An arginine on one helix of this bacterial polyketide cyclase marked the binding site, a positive charge beside a patch of aromatic and aliphatic side chains. The binder was a 121-residue nanobody. All structures and binding changes described here were computed, not measured.

The target sequence was: MTEPNGHHPLKSLAQSGSCQFTTRTPTIERQRTADEMPRSVHNVDQETLSATLSVAAPAAKVFAVLADPTSHSAIDGTGWIQKCVDLTPLTEVGQIFRMDMYHANHPNGDYKVVNKVDVLDPQRAIGWLTGHEKDDGQLEFGGWSWRYDLVPLGPSETEVTLTYDWSAVPRFRREHIQFPPFGPDHLTNSLHHLAELAG

The starting nanobody, numbered sequentially rather than by an antibody scheme, was: QVQLQESGGGLVQAGGSLRLSCTYSGQILDVDLAGWFRQAPGKERETVATIWIDDGSTQYADAVKGRFTISRDNAKDTVYLEMNSLKPEDTAVYYCASILDPAAPGGKVNWGQGTQVTVSS

The predicted pose of the binder on its target:
Amino acid sequence: MTEPNGHHPLKSLAQSGSCQFTTRTPTIERQRTADEMPRSVHNVDQETLSATLSVAAPAAKVFAVLADPTSHSAIDGTGWIQKCVDLTPLTEVGQIFRMDMYHANHPNGDYKVVNKVDVLDPQRAIGWLTGHEKDDGQLEFGGWSWRYDLVPLGPSETEVTLTYDWSAVPRFRREHIQFPPFGPDHLTNSLHHLAELAG
Amino acid sequence: QVQLQESGGGLVQAGGSLRLSCTYSGQILDVDLAGWFRQAPGKERETVATIWIDDGSTQYADAVKGRFTISRDNAKDTVYLEMNSLKPEDTAVYYCASILDPAAPGGKVNWGQGTQVTVSS
């Protein structure tokens, strides 16, 4: 948990687990509107959430923003991400980047997360797993992940899909921790923030 | 809902020792991290020591290193803080807490109600 070398309890913006998407290309946004989602009690098995936005920027520019961890606080916008500790751009699968975080639910508010890049296809996709670093340096990932998929629609237009996937979170943890941990507009808001940064 | 109960606080002379206990009402193996925190009057709460429940690895605040030891007894669902060489500046209310998934922003944290430790000079 918190490090005795200061007062930095762990914080997290949830990212974890690998989940294979079979497709992101056709009209996903229309299928995910509130009017098209089931409203019955039979909706209890959802383990992923996606949002899609067309961004007025080339795919290379959108990707560069996402691959810059110092941009992630502005993309997220919740105030949970305080500082990216690792300033190195994301260039390869397996790369680790760390964030100082804040959330009032943690013992002293402050906490730390570790992210591991699990998808990186330049100008096409980038994603990561989120977890914590134990005091001996061992990394443990919680079972949720973030993924951005980019489809160029023209020289200055890119379709971006953001997916939050918690399918690998153990059942016991899902019984005690809310997934997703954010409100219903979070993914869309992040995409709008990304569009502002890339534009 | 998980509840934590602290015990073992009290008044002790400087240089003395005290052992705090924190009993977890559920199974302690269901949490990732447990710890002791303290708050002196007018000050912010600070981390004292933490322990990972699965492997027993620990961290300590610089101010208590070498003097305090955190440990757990998973069979008794209990975490301990053994405090030696106590100083007046260790005076505070001590709280135990448990954390399920410390990387999750809404992670499940449970707090005890606190136990007073007073170190007289």
């Amino acid at each position: 948990m918190t490090e005795p070398n200061g007062h930095h309890p762990l914080k997290s913006l949830a990212q974890s687990g690998s989940c294979q998407f079979t497709t992101r290309t056709p009209t996903i946004e229309r299928q995910r509107t509130a009017d098209e989602m089931p409203r019955s009690v039979h909706n209890v098995d959802q383990e992923t959430l996606s949002a899609t936005l067309s961004v007025a920027a080339p795919a290379a520019k959108v990707f560069a923003v996402l691959a810059d961890p110092t941009s992630h606080s502005a993309i997220d916008g919740t105030g949970w991400i305080q500082k990216c500790v690792d300033l190195t751009p994301l260039t390869e699968v397996g790369q680790i980047f760390r964030m100082d975080m804040y959330h009032a639910n943690h013992p002293n508010g402050d906490y730390k997360v570790v992210n591991k890049v699990d998808v990186l296809d330049p100008q096409r996709a980038i994603g990561w797993l989120t977890g914590h670093e134990k005091d001996d340096g061992q990394l443990e990932f919680g079972g949720w992940s973030w993924r951005y998929d980019l489809v160029p629609l023209g020289p200055s237009e890119t379709e971006v899909t953001l997916t939050y996937d918690w399918s690998a979170v153990p059942r016991f943890r899902r019984e005690h921790i809310q997934f997703p941990p954010f409100g219903p507009d979070h993914l869309t808001n992040s995409l709008h923030h990304l569009a502002e940064l890339a534009g | 809902q998980v509840q934590l109960q602290e015990s073992g606080g009290g008044l002790v002379q400087a240089g003395g020792s005290l052992r705090l206990s924190c009993t977890y009402s559920g199974q302690i193996l269901d949490v990732d991290l447990a710890g002791w925190f303290r708050q002196a009057p007018g000050k912010e709460r600070e981390t004292v020591a933490t322990i990972w429940i699965d492997d027993g690895s620990t961290q300590y605040a610089d101010a208590v290193k070498g003097r305090f030891t955190i440990s757990r007894d998973n069979a008794k669902d209990t975490v301990y803080l053994e405090m030696n060489s106590l100083k007046p500046e260790d005076t505070a209310v001590y709280y135990c807490a448990s954390i399920l998934d410390p990387a999750a922003p809404g992670g499940k944290v449970n707090w005890g109600q606190g136990t007073q430790v007073t170190v007289s000079s």

In the starting model, target Arg173 formed salt bridges with nanobody Asp32 in CDR1 and Asp101 in CDR3. CDR3 also lay across target Trp80, Trp144, Ile177 and Pro181, while CDR2 met target Lys134 and Asp135, and the framework rested against the target loop carrying Pro107 and Asn108. Each design was made from, and compared with, the incumbent, the best design up to that point.

Design P102G was annotated as strongly lowering predicted affinity. In CDR3, Pro102 had rested against target His132; with glycine, the nanobody could not be placed reliably. Exchanging the most constrained residue for the most flexible probably cost both that packing and the shape of the loop. The starting design remained the incumbent.

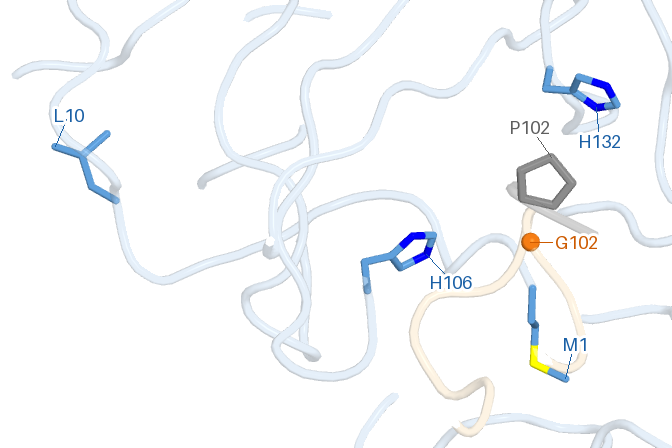
P102G is shown with the old side chain in gray, the new residue in orange, and target residues, including His106 and His132, in blue. Each close-up shows one of several predicted models, with close polar atoms joined by dashes; the discussion ignores those that don't recur across predictions.

On a quick pass, T58N seemed to help predicted binding. This CDR2 position only grazed target Asp135, whether as threonine or asparagine, so its own contacts did not explain the gain. Elsewhere, nanobody Trp52 now leaned on Asp135, and nanobody Leu100 gained a backbone hydrogen bond to target Arg173, suggesting a small resettling of the interface. T58N was carried forward.

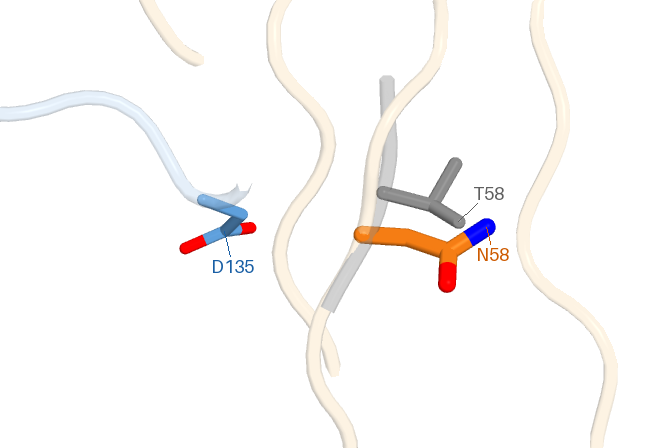
T58N is shown beside target Asp135.

Mutation A104Y was classified as affinity-enhancing in the prediction. Ala104 in CDR3 had touched target Trp144 and Ile177 and made a backbone hydrogen bond to target His106. Tyrosine gave up that bond but extended the packing to target Phe179 and Pro181 and hydrogen-bonded to the backbone of target Gln178. A large ring with a polar tip apparently suited this hydrophobic patch, outweighing losses that included the bond from nanobody Arg45 to the backbone of target Pro107. A104Y joined the incumbent.

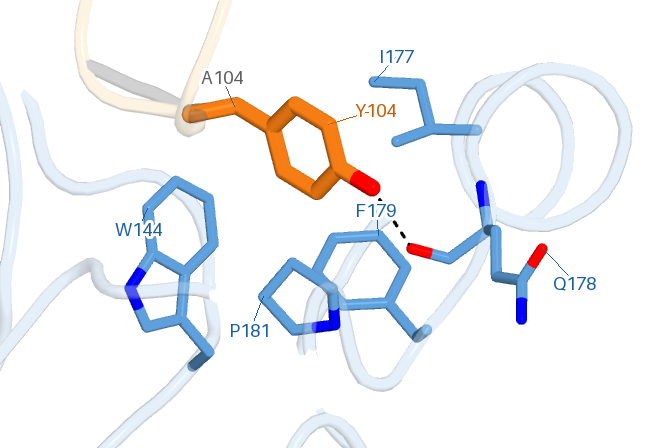
A104Y is shown among target Trp144, Ile177, Gln178, Phe179 and Pro181.

The design pairing D30N with K108A was annotated as raising predicted affinity. In CDR1, Asn30 kept the aspartate's contact with target Phe172 and its backbone hydrogen bond to target Arg173. In CDR3, Ala108 touched target Ile177, as the lysine had. Removing charges beside hydrophobic residues may have made burial cheaper, but the unchanged contacts offered no explanation, and neither mutation could be credited alone. Both were kept.

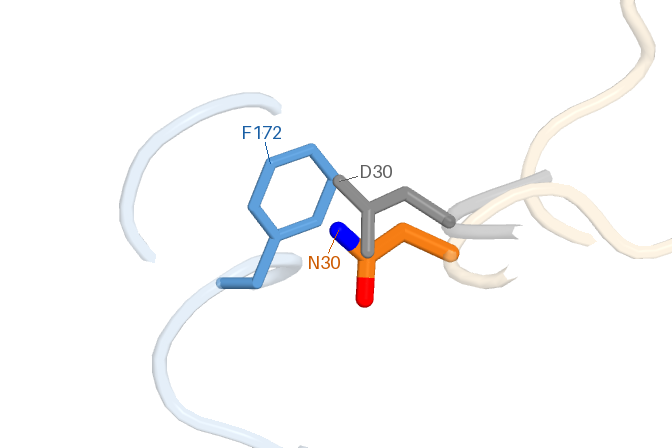
D30N is shown next to target Phe172.

At first look, Y104R seemed to hurt modelled binding badly. The CDR3 arginine retained most of the tyrosine's neighbours and even the hydrogen bond to the backbone of target Gln178. However, it put a charge among target Trp144, Ile177 and Phe179, where shedding water was probably costly. Nanobody Asn30 and Trp52 also lost their hydrogen bonds to the target. Tyrosine stayed.

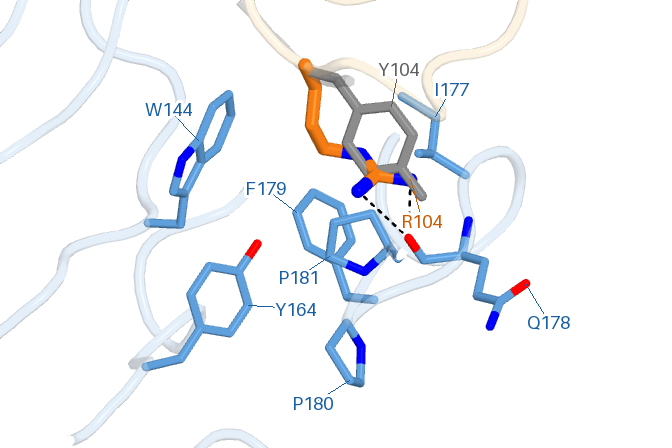
Y104R is shown with target residues including Trp144, Ile177, Gln178 and Phe179.

The prediction classed G106L as roughly affinity-neutral. Gly106 in CDR3 had made a backbone hydrogen bond to target Tyr111. Leucine bonded through its backbone to target Asn105 instead and lay against target Trp80, His103 and Pro181, while nanobody Leu100 lost touch with target Ile177. The gains and losses may simply have cancelled, and the incumbent kept its glycine.

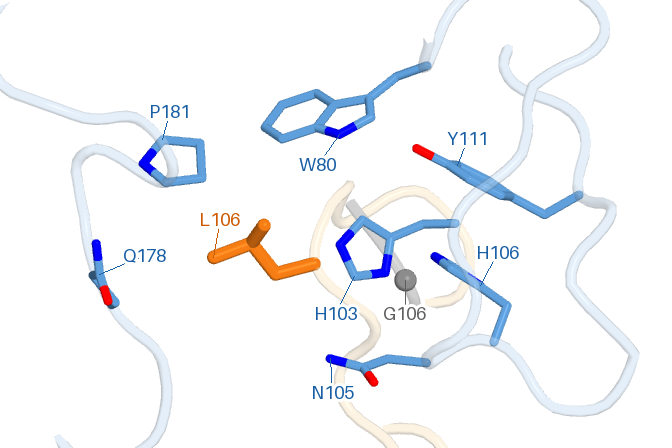
G106L is shown with target residues including Trp80, His103, Asn105, Tyr111 and Pro181.

The design combining Q59Y and P105N was marked as sharply lowering computed affinity. Gln59 in CDR2 had hydrogen-bonded to target Asp135, and Pro105 in CDR3 had sat against target Trp80 and Pro181. The mutant gave no trustworthy arrangement of the complex. A bulky ring at a polar contact, or a flexible polar residue at a hydrophobic one, could each have been responsible. Neither was adopted.

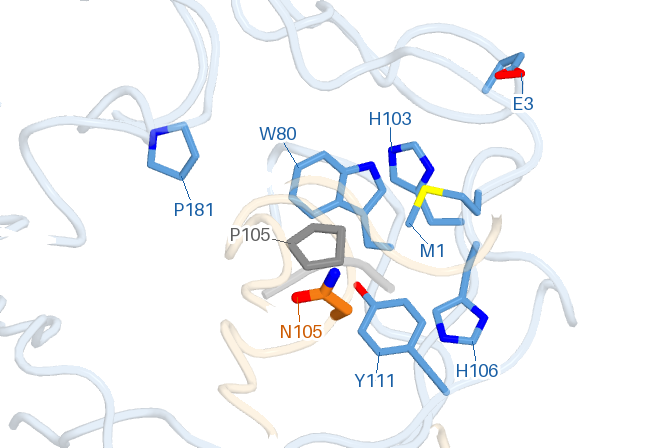
P105N is shown with target residues including Trp80, His103, Tyr111 and Pro181.

A quick reading of D101W suggested much weaker predicted binding. Asp101 in CDR3 had touched target Trp144 and paired with target Arg173. Tryptophan spread further, reaching target Gly142, Val169, Ile177 and Phe179, but forfeited the salt bridge. Nanobody Tyr104 also came away from Trp144, and nanobody Leu100 from target Phe172. The extra hydrophobic surface apparently could not repay a lost charge pair and disturbed neighbours, so aspartate was retained.

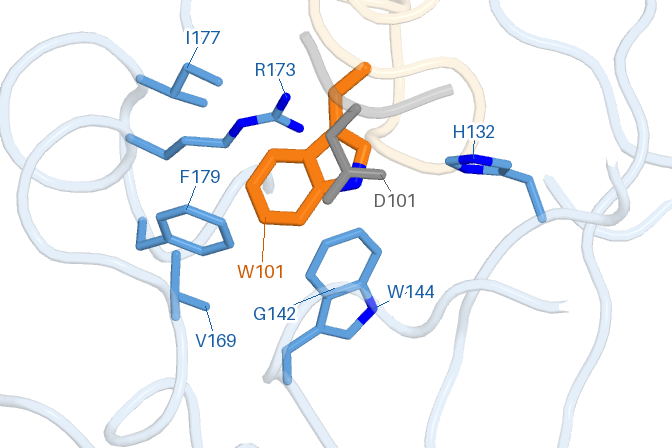
D101W is shown amid target residues including Gly142, Trp144, Val169, Arg173 and Ile177.

The double mutation D32R with D101S was classified as severely affinity-reducing in the model. These aspartates, in CDR1 and CDR3, had been the salt-bridge partners of target Arg173, and after their replacement no dependable binding geometry emerged. Removing the acids and bringing in a positive charge plausibly turned attraction into repulsion, though this design could not apportion the damage. The incumbent stood.

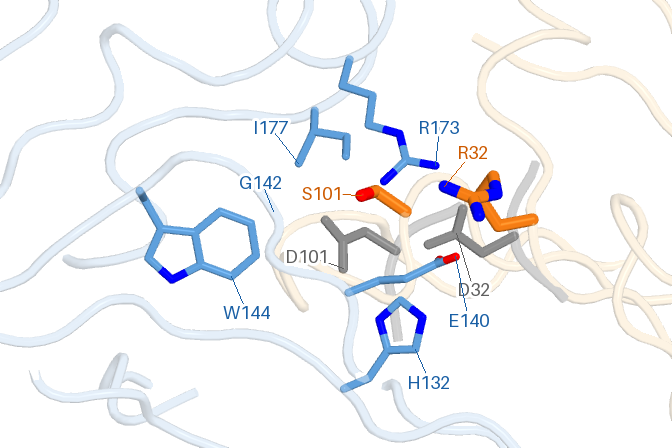
D101S and D32R are laid onto the earlier design's pose, near target residues including Glu140, Trp144 and Arg173.

The design carrying D54P and L100H was annotated as greatly lowering expected affinity. Asp54 in CDR2 had formed a salt bridge with target Lys134, while Leu100 in CDR3 had nestled against target Phe172, Arg173 and Ile177. The new complex was too uncertain for contacts to be read. Proline removed a charge and may have bent CDR2, and histidine brought polarity to a largely greasy contact; either might have sufficed. Both were dropped.

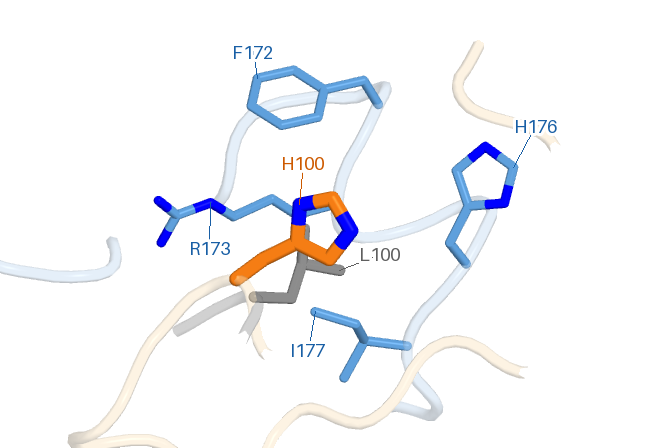
L100H is shown with target Phe172, Arg173, His176 and Ile177.

On a quick pass, I99N seemed to do serious harm to predicted binding. Ile99 in CDR3 had lain against target Pro107, as did nanobody Phe37, Val109 and Trp111. With asparagine, the model found no convincing placement. An amide in this nonpolar cluster would probably have lacked hydrogen-bond partners, and may also have unsettled the base of CDR3. Isoleucine stayed.

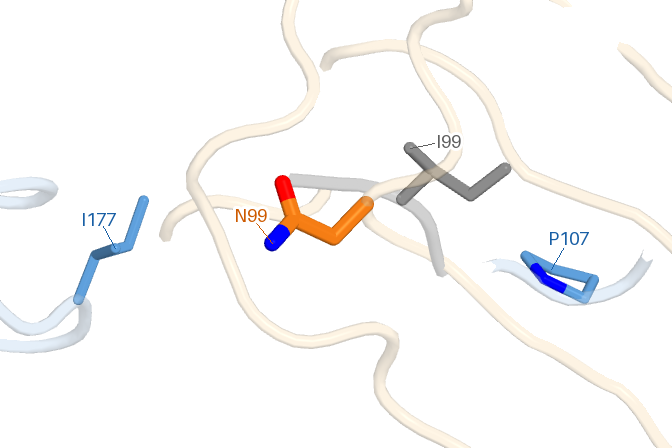
I99N is superimposed on the earlier design's pose, with target Pro107 and Ile177.

Mutation D32R, this time alone, was classed as strongly reducing computed affinity. The CDR1 aspartate had paired with target Arg173 while sitting near the like charge of target Glu140. Arginine reversed this, bridging to Glu140 but pressing against Arg173, and nanobody Leu100 lost its backbone bond to Arg173 and its contact with target Phe172. Complementing Arg173 therefore appeared to matter more than complementing Glu140. The incumbent was unchanged.

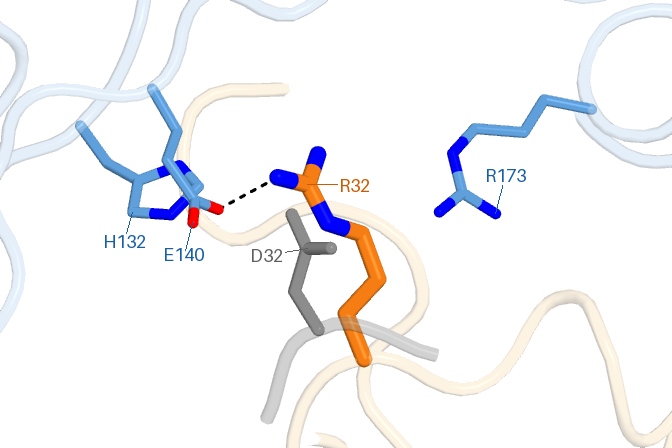
D32R is shown with target His132, Glu140 and Arg173.

The design joining L100F and Y104L, both in CDR3, was annotated as lowering predicted affinity. Phe100 preserved the leucine's contacts and added target His176. Leu104 still touched target Trp144, Ile177 and Phe179 and picked up target Met1, but lost target Pro181 and Gln178, hydrogen bond included. That made the missing tyrosine the likelier cause, although neither mutation was tested alone. Neither was carried forward.

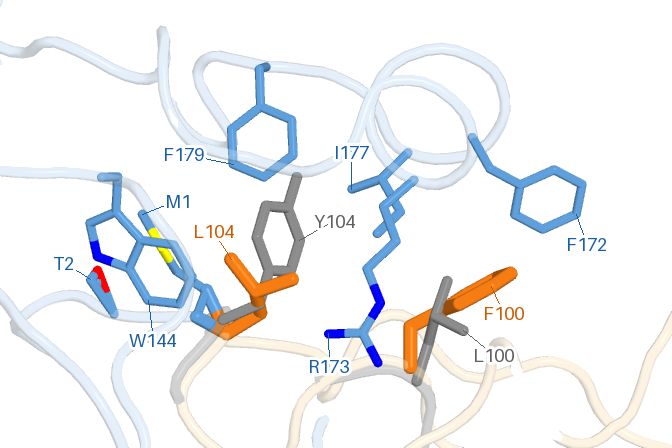
Y104L and L100F are shown with target residues including Trp144, Phe172, Arg173, Ile177 and Phe179.

At a glance, V109Q seemed to weaken modelled binding greatly. Glutamine kept this CDR3 position's contact with target Pro107 and added a hydrogen bond to the backbone of target Asn105. Yet nanobody Leu100 parted from target Phe172, and nanobody Tyr104 from target Trp144. The compact valine may have braced the loop in a way that a longer, polar side chain could not, and it was retained.

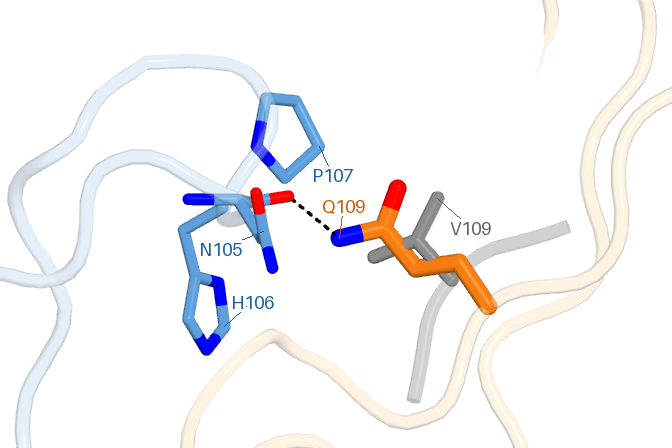
V109Q is shown beside target Asn105, His106 and Pro107.

Mutation P105E fell into the affinity-reducing class in the prediction. Like the CDR3 proline, glutamate touched target Trp80 and Pro181, and it added a hydrogen bond to target Trp144 and a backbone one to target Tyr111. Nanobody Leu100, meanwhile, lost target Phe172. Placing a carboxylate among aromatic rings and freeing the backbone probably cost more than the new bonds returned. Proline stayed.

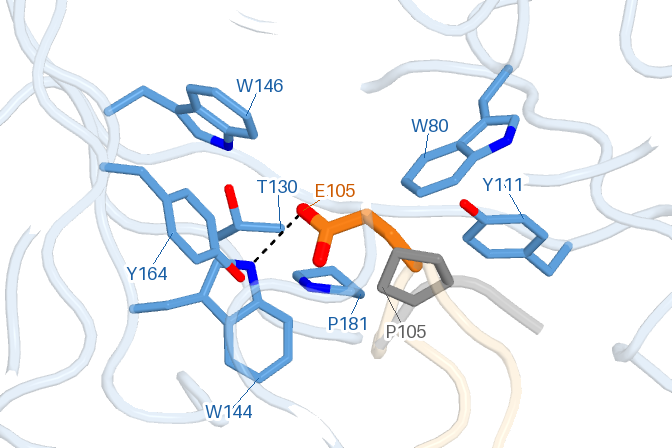
P105E is shown among target residues including Trp80, Tyr111, Trp144 and Pro181.

Design W52Q was annotated as steeply lowering predicted affinity. Trp52 in CDR2 had lain against target His132 and Lys134 and hydrogen-bonded to target Asp135, whereas glutamine made no lasting contact. The effect reached CDR1, where Asn30 lost its backbone bond and Asp32 its salt bridge to target Arg173. The broad indole seemed to help seat both loops, and the incumbent kept it.

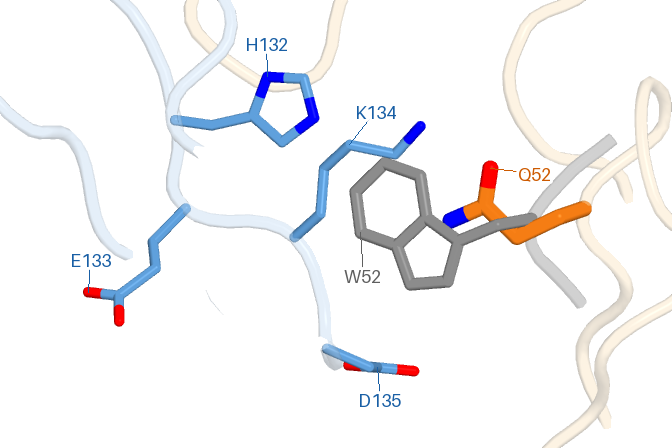
W52Q is shown with target His132, Glu133, Lys134 and Asp135.

The best design overall carried D30N, T58N, A104Y and K108A. Its interface was modelled with confidence, and it was predicted to bind far better than the starting nanobody.

Its sequence was: QVQLQESGGGLVQAGGSLRLSCTYSGQILNVDLAGWFRQAPGKERETVATIWIDDGSNQYADAVKGRFTISRDNAKDTVYLEMNSLKPEDTAVYYCASILDPAYPGGAVNWGQGTQVTVSS

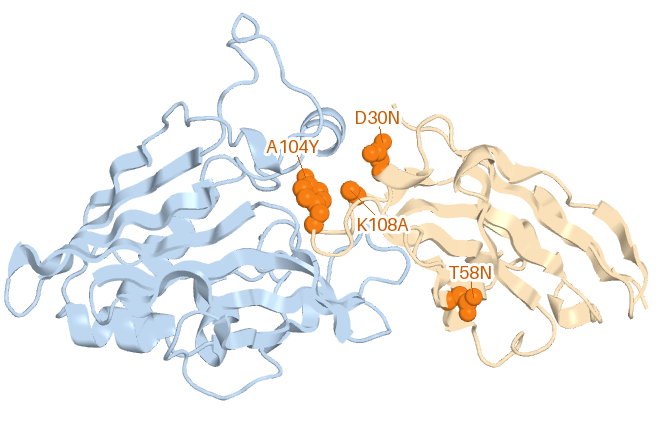
The whole final complex is shown with the target in pale blue, the nanobody in pale orange and the side chains that differ from the start as orange spheres.

Taken together, the predictions favored a binder that met target Arg173 with acids at positions 32 and 101 and covered the neighbouring hydrophobic patch with uncharged side chains. At binder position 104, tyrosine did best of the residues tried, spanning target Trp144, Ile177, Phe179 and Pro181 while bonding to the target backbone. They also favored the binder's Trp52 against target His132 and Lys134, its nonpolar Ile99 and Val109 around target Pro107, and its prolines at 102 and 105. Support for binder Asn30, Asp54, Gln59, Leu100 and Ala108 came only from paired mutations; its Asn58 helped for unclear reasons, and its position 106 tolerated leucine.

The changes to avoid, by these predictions, were a positive charge facing target Arg173, charged or polar substitutes in the nonpolar contacts, and loss of the CDR3 prolines. Extra contacts seldom paid when they came at the expense of a salt bridge or of the packing elsewhere along CDR3.